Side-chain replacements in an antibody Fv against a putative bacterial pterin-4-alpha-carbinolamine dehydratase

The binder covers a mostly helical surface of this dehydratase, where aromatic and aliphatic side chains lie among lysines and glutamines, bordered by acidic loop residues near the N terminus. All structures and binding effects described here are computed, not measured experimentally.

Target: MPETLNPQQFNDLDNWDVDEKGQKISRSFKFKDFKEAWAFMSKCADYAEKMDHHPEWSNVYNKVEVTLTTHDAGGLTQKDLHLAQAMNSFSG

Starting design: VH: QVQLQQSGPDVVRPGVSVKISCKGSGYDITNNEMHWVKQSHAKSLEWIGVIIALIDKLKYNQKFKGKAAITVDKSSSTAYLELARLTSEDSAIYYCASLDISLFEYYWGQGTSVTVSS VL: DIVLTQSPATLSVTPGDSVSLSCRASQTVSVSLHWYQQKSHESPRLLIKYASTLASGIPSRFSGSGSGTDFTLSINSVETEDFGMYFCQQSSKWPLTFGAGTKLELK

Predicted starting complex, target first:
């Protein structure tokens, strides 16, 4: 079983919100246009595939909505933290 | 087993450039983040920047912009750090440090000594 | 930039002693705090990743704890091979930053 992290450890993660149950984190990203949003998603997808850890996400035009959780752990793990920090780094 | 082999030491005059290589064996560089770190003395480790070859992402520590250039050759799994217009302040040991994206493990090269001598 | 402050600067011990090394961050890094050992003339060696997870091949006498801003590396029953420098490093935010280190030396 992957080890879950305390949801409060995610409270200071730049621009990510912890859900009420402490099981998921979410963030909205906004870009100049669709091309930039898609480039961001493409980079994140490649990175997520290497991690074997994938987001729940959607895109409308220049906005990307992301939710991270570790389903087989029933909560948040180091993989969620790592991917969230990577996405923050790739969006700047 | 990942192993990083850096190029040998350089003793150079002020004003020239040096290019340090970091070649990995037992891995594909697209599986890693390649970081560069400067160590001027025992208590001074400074992050220079990172290249993530998989996604063509490059980021420098602001302190090293204009001084350092990080590149990668994906076909040879080799990363490079070029240091421009060297001064005595650039004398240090330079390390490549690889983060394996899937294993979450950091691996360090053996370091490359650069000595700027007038 | 996130500043990491390590204490004490030097720790003098006898083999067999148990010790704790401190790292404090200027702002929260969650659990994205890693510990390295560096012996004289060697590259850093990862000991602990993500505050408390033992890196591959590292003896179980090493352990880590903490989250947010306060972190501890513990060595249970120091061995002679453990003398050297110990650094913490955060990966919460670029630029990555290191502490100035704690020197573990023979008393």
């Amino acid at each position: 079983m992957p080890e879950t992290l305390n949801p409060q450890q995610f409270n200071d993660l730049d621009n990510w919100d912890v859900d009420e149950k402490g099981q998921k984190i979410s963030r909205s990203f906004k870009f100049k246009d669709f091309k930039e949003a898609w480039a961001f998603m493409s980079k994140c997808a490649d990175y997520a595939e290497k991690m074997d850890h994938h987001p729940e996400w959607s895109n409308v035009y220049n906005k990307v909505e992301v939710t991270l959780t570790t389903h087989d752990a029933g909560g948040l793990t180091q993989k969620d933290l790592h991917l969230a920090q990577a996405m923050n780094s790739f969006s700047g | 087993q990942v192993q990083l082999q850096q190029s040998g030491p350089d003793v150079v005059r002020p004003g020239v450039s040096v290019k340090i290589s970091c070649k990995g064996s037992g891995y594909d560089i697209t599986n890693n983040e390649m970081h560069w770190v400067k160590q001027s003395h025992a208590k001074s480790l400074e992050w220079i920047g990172v290249i993530i070859a998989l996604i063509d992402k490059l980021k420098y520590n602001q302190k090293f912009k204009g001084k350092a250039a990080i590149t990668v050759d994906k076909s040879s799994s080799t990363a490079y750090l070029e240091l421009a217009r060297l001064t005595s302040e650039d004398s240090a040991i330079y390390y490549c440090a690889s983060l394996d994206i899937s294993l979450f493990e950091y691996y360090w090269g053996q370091g490359t000594s650069v000595t700027v001598s007038s | 930039d996130i500043v990491l402050t390590q204490s004490p600067a030097t720790l003098s011990v006898t083999p067999g002693d148990s010790v704790s090394l401190s790292c404090r961050a200027s702002q929260t890094v969650s659990v994205s705090l890693h510990w390295y050992q560096q012996k004289s003339h060697e590259s850093p060696r990862l000991l602990i990743k993500y505050a408390s997870t033992l890196a591959s091949g590292i003896p179980s006498r090493f352990s880590g704890s903490g989250s947010g801003t306060d972190f501890t590396l513990s060595i249970n029953s120091v061995e002679t091979e453990d003398f050297g420098m110990y650094f913490c490093q955060q990966s919460s935010k670029w630029p990555l930053t290191f502490g100035a280190g704690t020197k573990l030396e023979l008393k």

Numbering is sequential along each chain and follows no antibody scheme. Binder residues are marked heavy or light; all others belong to the target. Each candidate is made from, and compared with, the best design so far, initially the starting design.

(1) Light p.Tyr50Phe removes the hydroxyl from a CDR-L2 ring that rests on Gln78. The replacement is predicted to be harmless but brings no gain. Phenylalanine contacts Gln78 and Leu81, suggesting that the ring suffices here.

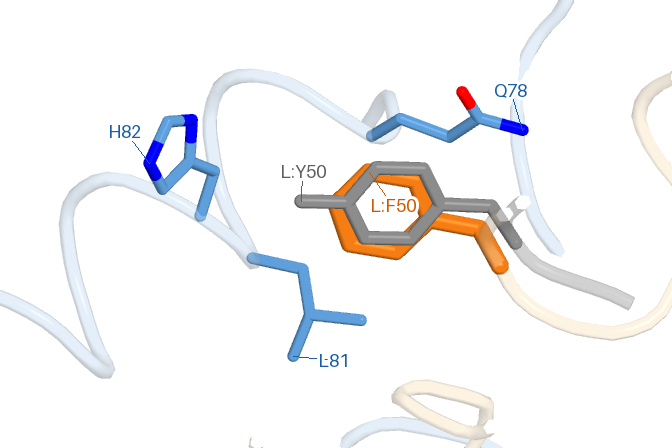
Light p.Tyr50Phe beside Gln78, Leu81 and His82, with the old side chain gray, the new one orange and target residues blue. Dashes in these pictures mark polar contacts in a single prediction; the text goes by what most predictions agree on, which may be fewer bonds.

(2) Heavy p.Ile55Pro and p.Lys57Arg in CDR-H2 accompany heavy p.Ile101Val in CDR-H3. Originally, heavy Ile55 contacts Lys43 and Phe90, heavy Lys57 grazes Ser89, Phe90 and Gly92, and heavy Ile101 lies against Tyr47 and Lys50. Predicted affinity is much lower. The binder docks differently: proline has no stable partner, arginine hydrogen-bonds to the backbone of Lys50 and Met51, and valine meets His82 and Ala86. No replacement can be blamed individually.

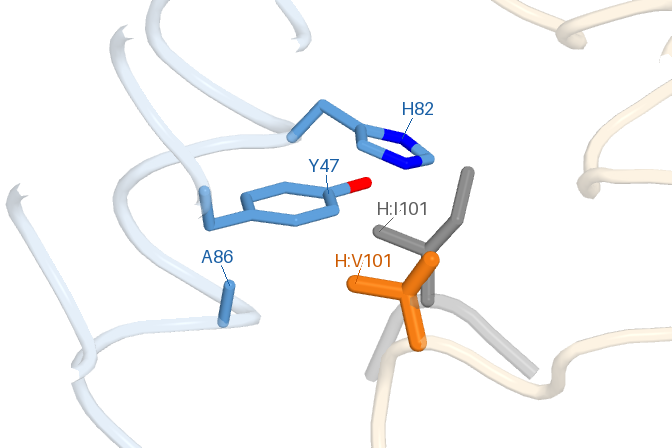
Heavy p.Ile101Val with Tyr47, His82 and Ala86, the old binder superimposed on the new pose.

(3) Light p.Trp94Tyr shrinks a CDR-L3 aromatic that leans on Ser89. Predicted affinity is essentially unchanged. Tyrosine only brushes Ser89; elsewhere, light Thr28 gains a hydrogen bond to Asp12 and heavy Ile52 leaves Phe90. The larger ring appears dispensable.

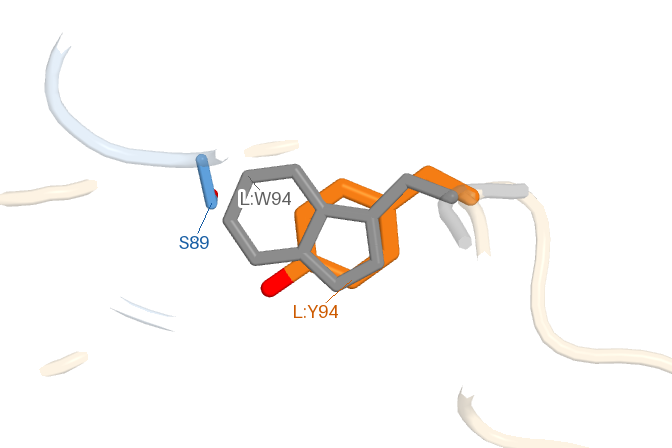
Light p.Trp94Tyr beside Ser89.

(4) Light p.Ser92Thr adds a methyl group to a CDR-L3 residue that scarcely reaches Gln85. This candidate is predicted to bind about as tightly. Threonine hydrogen-bonds to Gln85, perhaps merely replacing a bond to water.

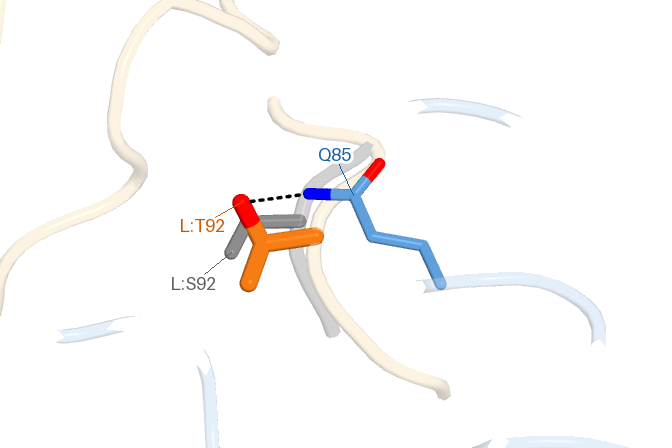
Light p.Ser92Thr beside Gln85.

(5) Heavy p.Glu33Tyr replaces the CDR-H1 glutamate that lies against Tyr47 and hydrogen-bonds to it. The change is predicted to be very harmful. No reliable pose emerges, so the new contacts are unknown. A bulky ring may substitute poorly for a carboxylate accepting the target's hydroxyl hydrogen.

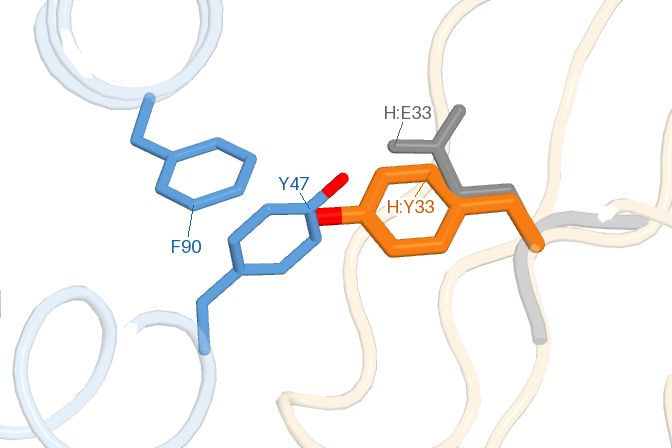
Heavy p.Glu33Tyr with Tyr47 and Phe90, the variant superimposed on the earlier pose.

(6) Heavy p.Ile101Val and p.Phe104Trp in CDR-H3 join light p.Ser32Gly in CDR-L1. The isoleucine contacts Tyr47 and Lys50, the phenylalanine contacts His82, and the serine hydrogen-bonds to Gln85. The candidate is predicted to bind far more weakly. Valine keeps both partners and adds Met51, and tryptophan stays on His82, but glycine makes no lasting contact. Light Thr28 bonds to Asp12, and heavy Ile52 loses Phe90. The missing Gln85 bond or the tryptophan's bulk could be responsible.

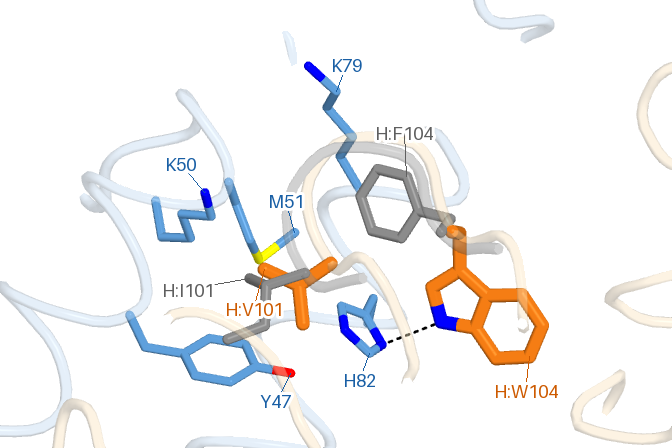
Heavy p.Ile101Val and p.Phe104Trp with Tyr47, Lys50, Met51, Lys79 and His82.

(7) Heavy p.Ile52Leu moves the branch point of a CDR-H2 side chain touching Phe90. Predicted affinity is lower. Leucine loses Phe90 and only skims Tyr47, so shape probably matters here as well as hydrophobicity.

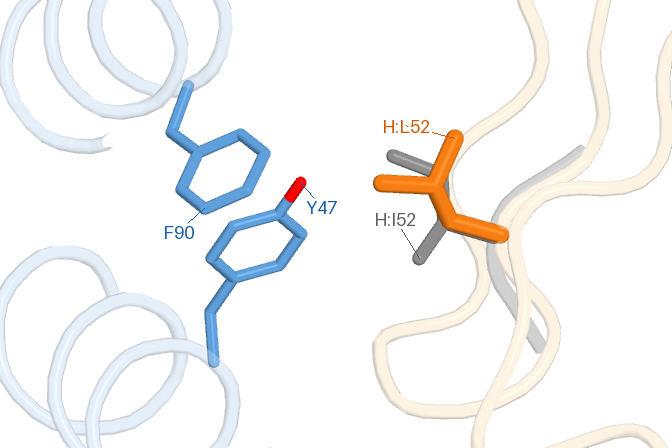
Heavy p.Ile52Leu with Tyr47 and Phe90.

(8) Heavy p.Glu33Arg reverses the charge of the hydrogen-bond partner of Tyr47. Predicted affinity is far lower, and the complex cannot be modelled with confidence. Together with the tyrosine result, this suggests a need for a compact hydrogen-bond acceptor.

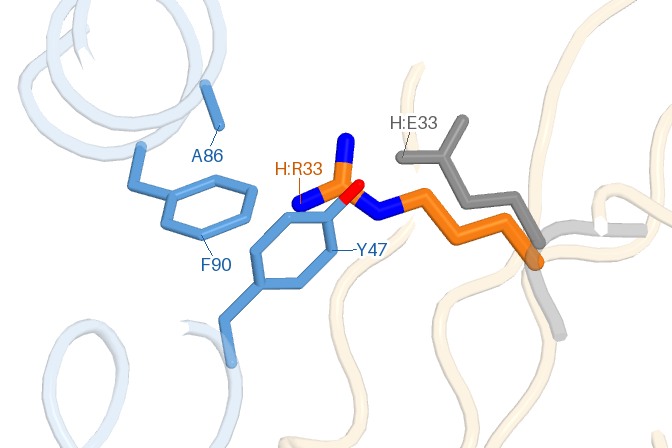
Heavy p.Glu33Arg with Tyr47, Ala86 and Phe90, the variant superimposed on the earlier pose.

(9) Light p.Thr53Pro replaces a CDR-L2 residue hydrogen-bonded to Gln78. It is predicted to be harmless, with no gain. Proline retains only a glancing contact with Gln78, implying that the bond contributes little.

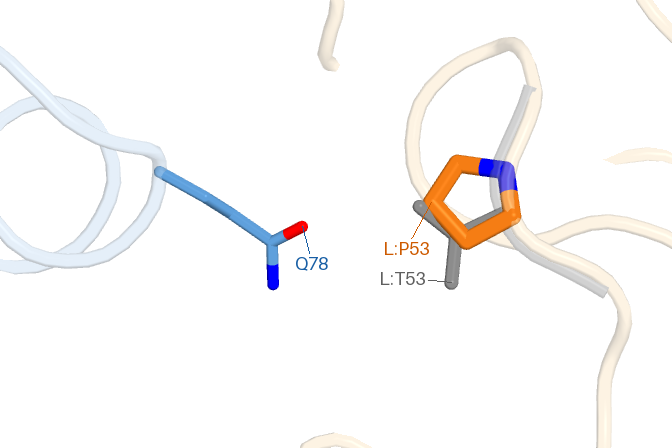
Light p.Thr53Pro beside Gln78.

(10) This candidate combines heavy p.Lys57Leu, heavy p.Ile101Val and light p.Trp94Tyr. The lysine grazes Ser89, Phe90 and Gly92, the isoleucine contacts Tyr47 and Lys50, and the tryptophan contacts Ser89. Predicted affinity stays about level. Leucine reaches Phe90, valine adds Met51 and tyrosine keeps Ser89. Heavy Ser102 also meets Met51 and light Tyr50 bonds to His82, but heavy Asn31 loses Lys50 and heavy Ile52 loses Phe90. Gains and losses may cancel.

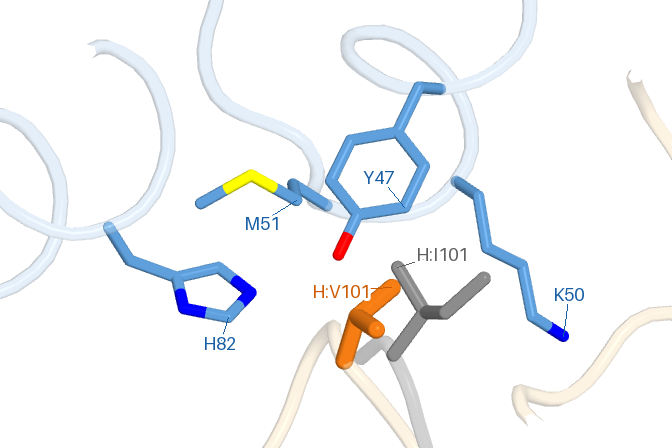
Heavy p.Ile101Val with Tyr47, Lys50, Met51 and His82.

(11) Heavy p.Lys57Phe places a ring where lysine only brushes Ser89, Phe90 and Gly92. The replacement is predicted to be helpful, and this candidate displaces the starting design as the best design so far. The ring settles against Phe90, probably burying nonpolar surface that a flexible, charged side chain covers poorly.

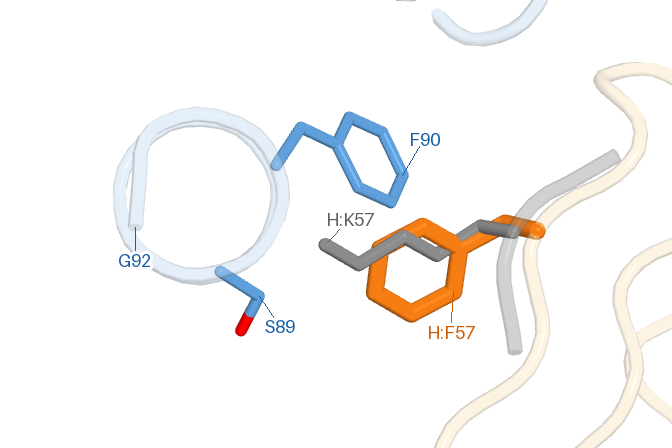
Heavy p.Lys57Phe with Ser89, Phe90 and Gly92.

(12) Heavy p.Ile101Val, now alone, shortens a side chain contacting Tyr47, Lys50 and Met51. Predicted affinity is about the same, and isoleucine stays. Valine preserves these contacts while light Tyr50 bonds to His82, so the extra carbon seems unnecessary.

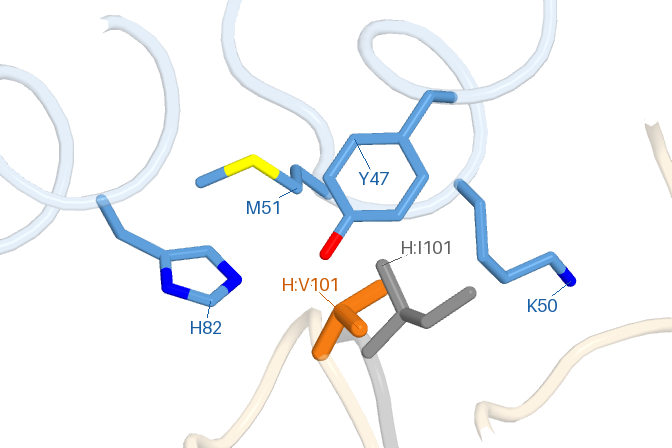
Heavy p.Ile101Val among Tyr47, Lys50, Met51 and His82.

(13) Heavy p.Leu54Glu puts an acid into CDR-H2 where leucine lies against Asp46 and Lys50. The candidate is predicted to bind more weakly. Glutamate forms a salt bridge with Lys50 but sits near the negative Asp46. Heavy Ile55 gains contact with Asp46, while heavy Asn31 loses its Lys50 hydrogen bond. Repulsion plausibly outweighs the new attraction.

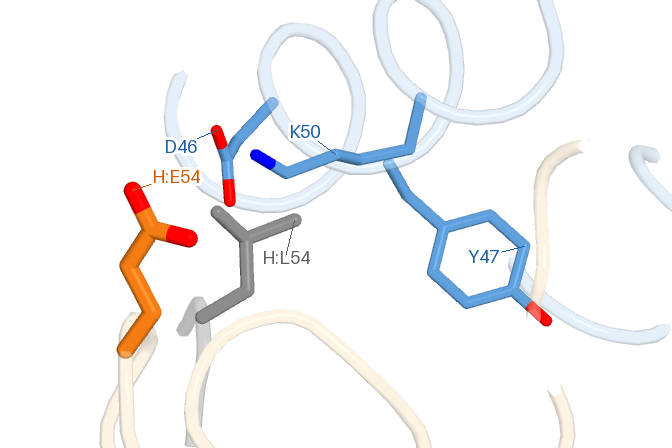
Heavy p.Leu54Glu with Asp46, Tyr47 and Lys50.

(14) Heavy p.Ser102Thr and p.Leu103Val in CDR-H3 accompany light p.Trp94Tyr. The serine skims Lys50 and Met51, the leucine has no consistent target contact, and the tryptophan rests on Ser89. Predicted affinity is higher, and all three replacements are carried forward. Threonine hydrogen-bonds to the Lys50 backbone, valine remains without a partner, and tyrosine keeps Ser89. Light Tyr50 gains a bond to His82 as heavy Asn31 loses its bond to Lys50. The backbone bond may explain the gain, but its effect is not isolated.

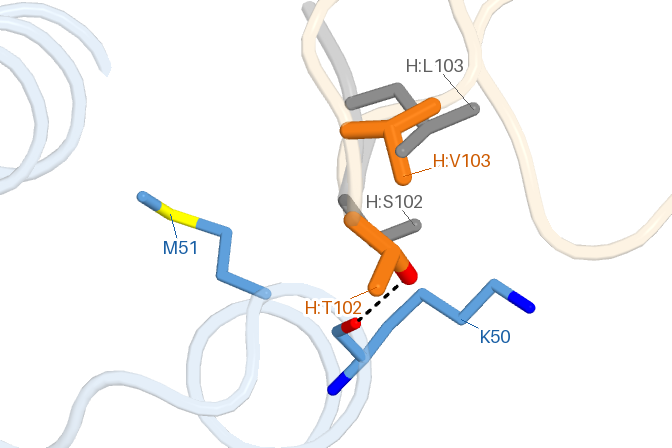
Heavy p.Ser102Thr and p.Leu103Val with Lys50 and Met51.

(15) Heavy p.Phe57Met exchanges the ring now covering Ser89 and Phe90 for a flexible thioether. This is predicted to be harmful. Methionine keeps only Phe90. Heavy Ile52 leaves Phe90 and heavy Thr102 loses its backbone bond, although heavy Asn31 bonds to Lys50 again. A flat, rigid ring appears to seat this region better.

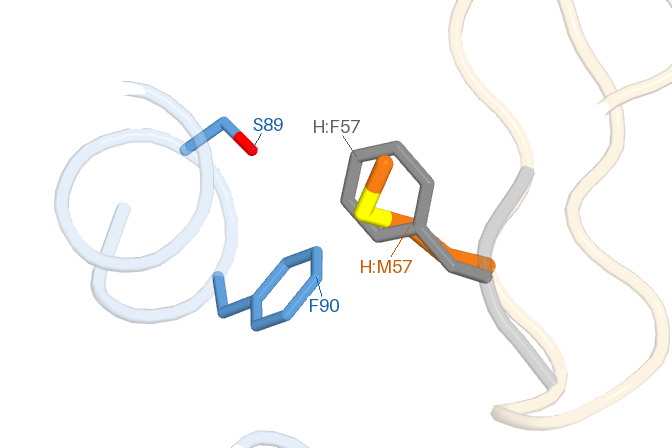
Heavy p.Phe57Met with Ser89 and Phe90.

(16) Heavy p.Leu54Arg, p.Phe57Gly and p.Ile101Leu come together. The leucine touches Asp46, the phenylalanine covers Ser89 and Phe90, and the isoleucine contacts Tyr47, Lys50 and Met51. Predicted affinity is lower. In a changed pose, arginine contacts Gln78 and His82 and bonds to Gln85, while glycine has no stable contact. The new leucine meets His82 and bonds through its backbone to Ser89. Losing the ring may contribute, but the effects cannot be separated.

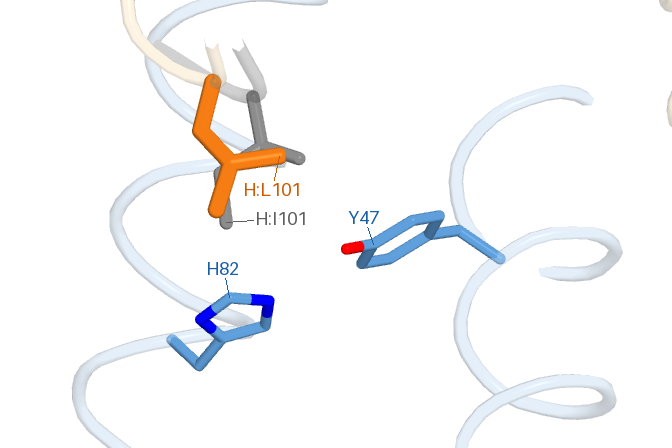
Heavy p.Ile101Leu with Tyr47 and His82, the old binder superimposed on the new pose.

(17) Heavy p.Phe104Leu trims a CDR-H3 side chain lying against Met51, Lys79 and His82. The candidate is predicted to bind more tightly and becomes the best design so far. Leucine contacts Gln78, Lys79 and His82. Heavy Asp28 gains a salt bridge with Lys50 and the heavy Thr102 backbone bonds to Lys79, while light Tyr94 leaves Ser89. The smaller side chain may let the heavy loops settle closer.

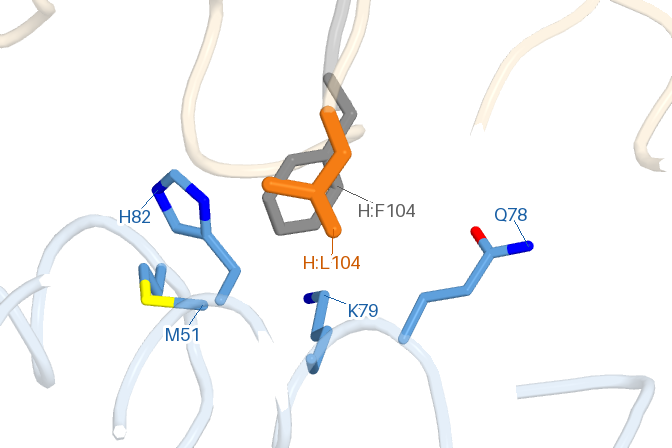
Heavy p.Phe104Leu with Met51, Gln78, Lys79 and His82.

(18) Light p.Ser30Leu replaces a CDR-L1 serine hydrogen-bonded to the Gln9 backbone. Predicted affinity hardly changes, and serine stays. Leucine rests on Asp12 and Leu13, while light Thr28 loses its Asp12 bond. New packing may offset the lost polar contacts.

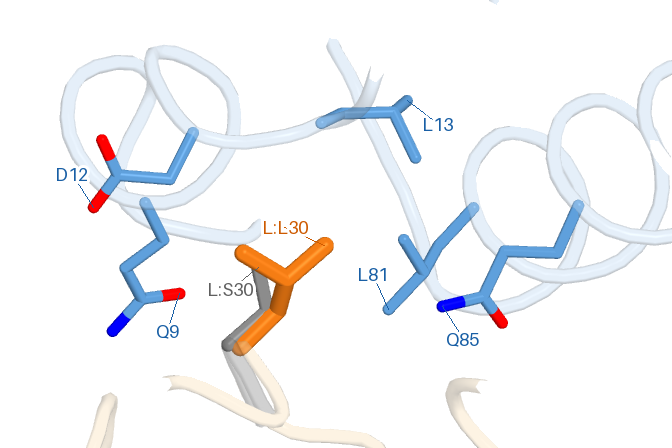
Light p.Ser30Leu with Gln9, Asp12, Leu13, Leu81 and Gln85.

The best design overall is candidate 17, carrying heavy p.Lys57Phe, p.Ser102Thr, p.Leu103Val and p.Phe104Leu with light p.Trp94Tyr. It is predicted to bind far more tightly than the starting design, and its interface is modelled with confidence.

Final design: VH: QVQLQQSGPDVVRPGVSVKISCKGSGYDITNNEMHWVKQSHAKSLEWIGVIIALIDFLKYNQKFKGKAAITVDKSSSTAYLELARLTSEDSAIYYCASLDITVLEYYWGQGTSVTVSS VL: DIVLTQSPATLSVTPGDSVSLSCRASQTVSVSLHWYQQKSHESPRLLIKYASTLASGIPSRFSGSGSGTDFTLSINSVETEDFGMYFCQQSSKYPLTFGAGTKLELK

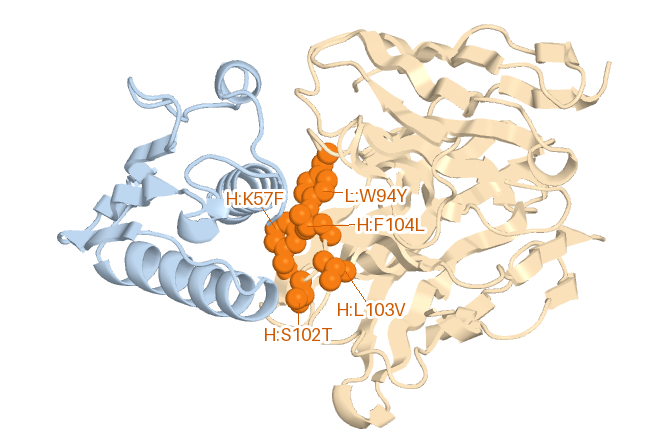
The final complex, with the target pale blue, the binder pale orange and side chains that differ from the start as orange spheres.

The predictions favor a binder built around Tyr47 and Phe90. Heavy Glu33 supplies a hydrogen-bond acceptor for Tyr47, heavy Ile52 a beta-branched side chain touching both rings, and heavy Phe57 an aromatic cover for Ser89 and Phe90. In CDR-H3, they accept isoleucine or valine at heavy 101 and prefer leucine to phenylalanine at heavy 104, beside Lys79 and His82. Heavy Thr102 bonding to the Lys50 backbone and light Ser32 bonding to Gln85 look worth keeping, although both are tested only in combination. Light positions 30, 50, 53, 92 and 94 tolerate the replacements tried. The predictions disfavor tyrosine or arginine at heavy 33, leucine at heavy 52, an acid at heavy 54 beside Asp46, and loss of the ring at heavy 57.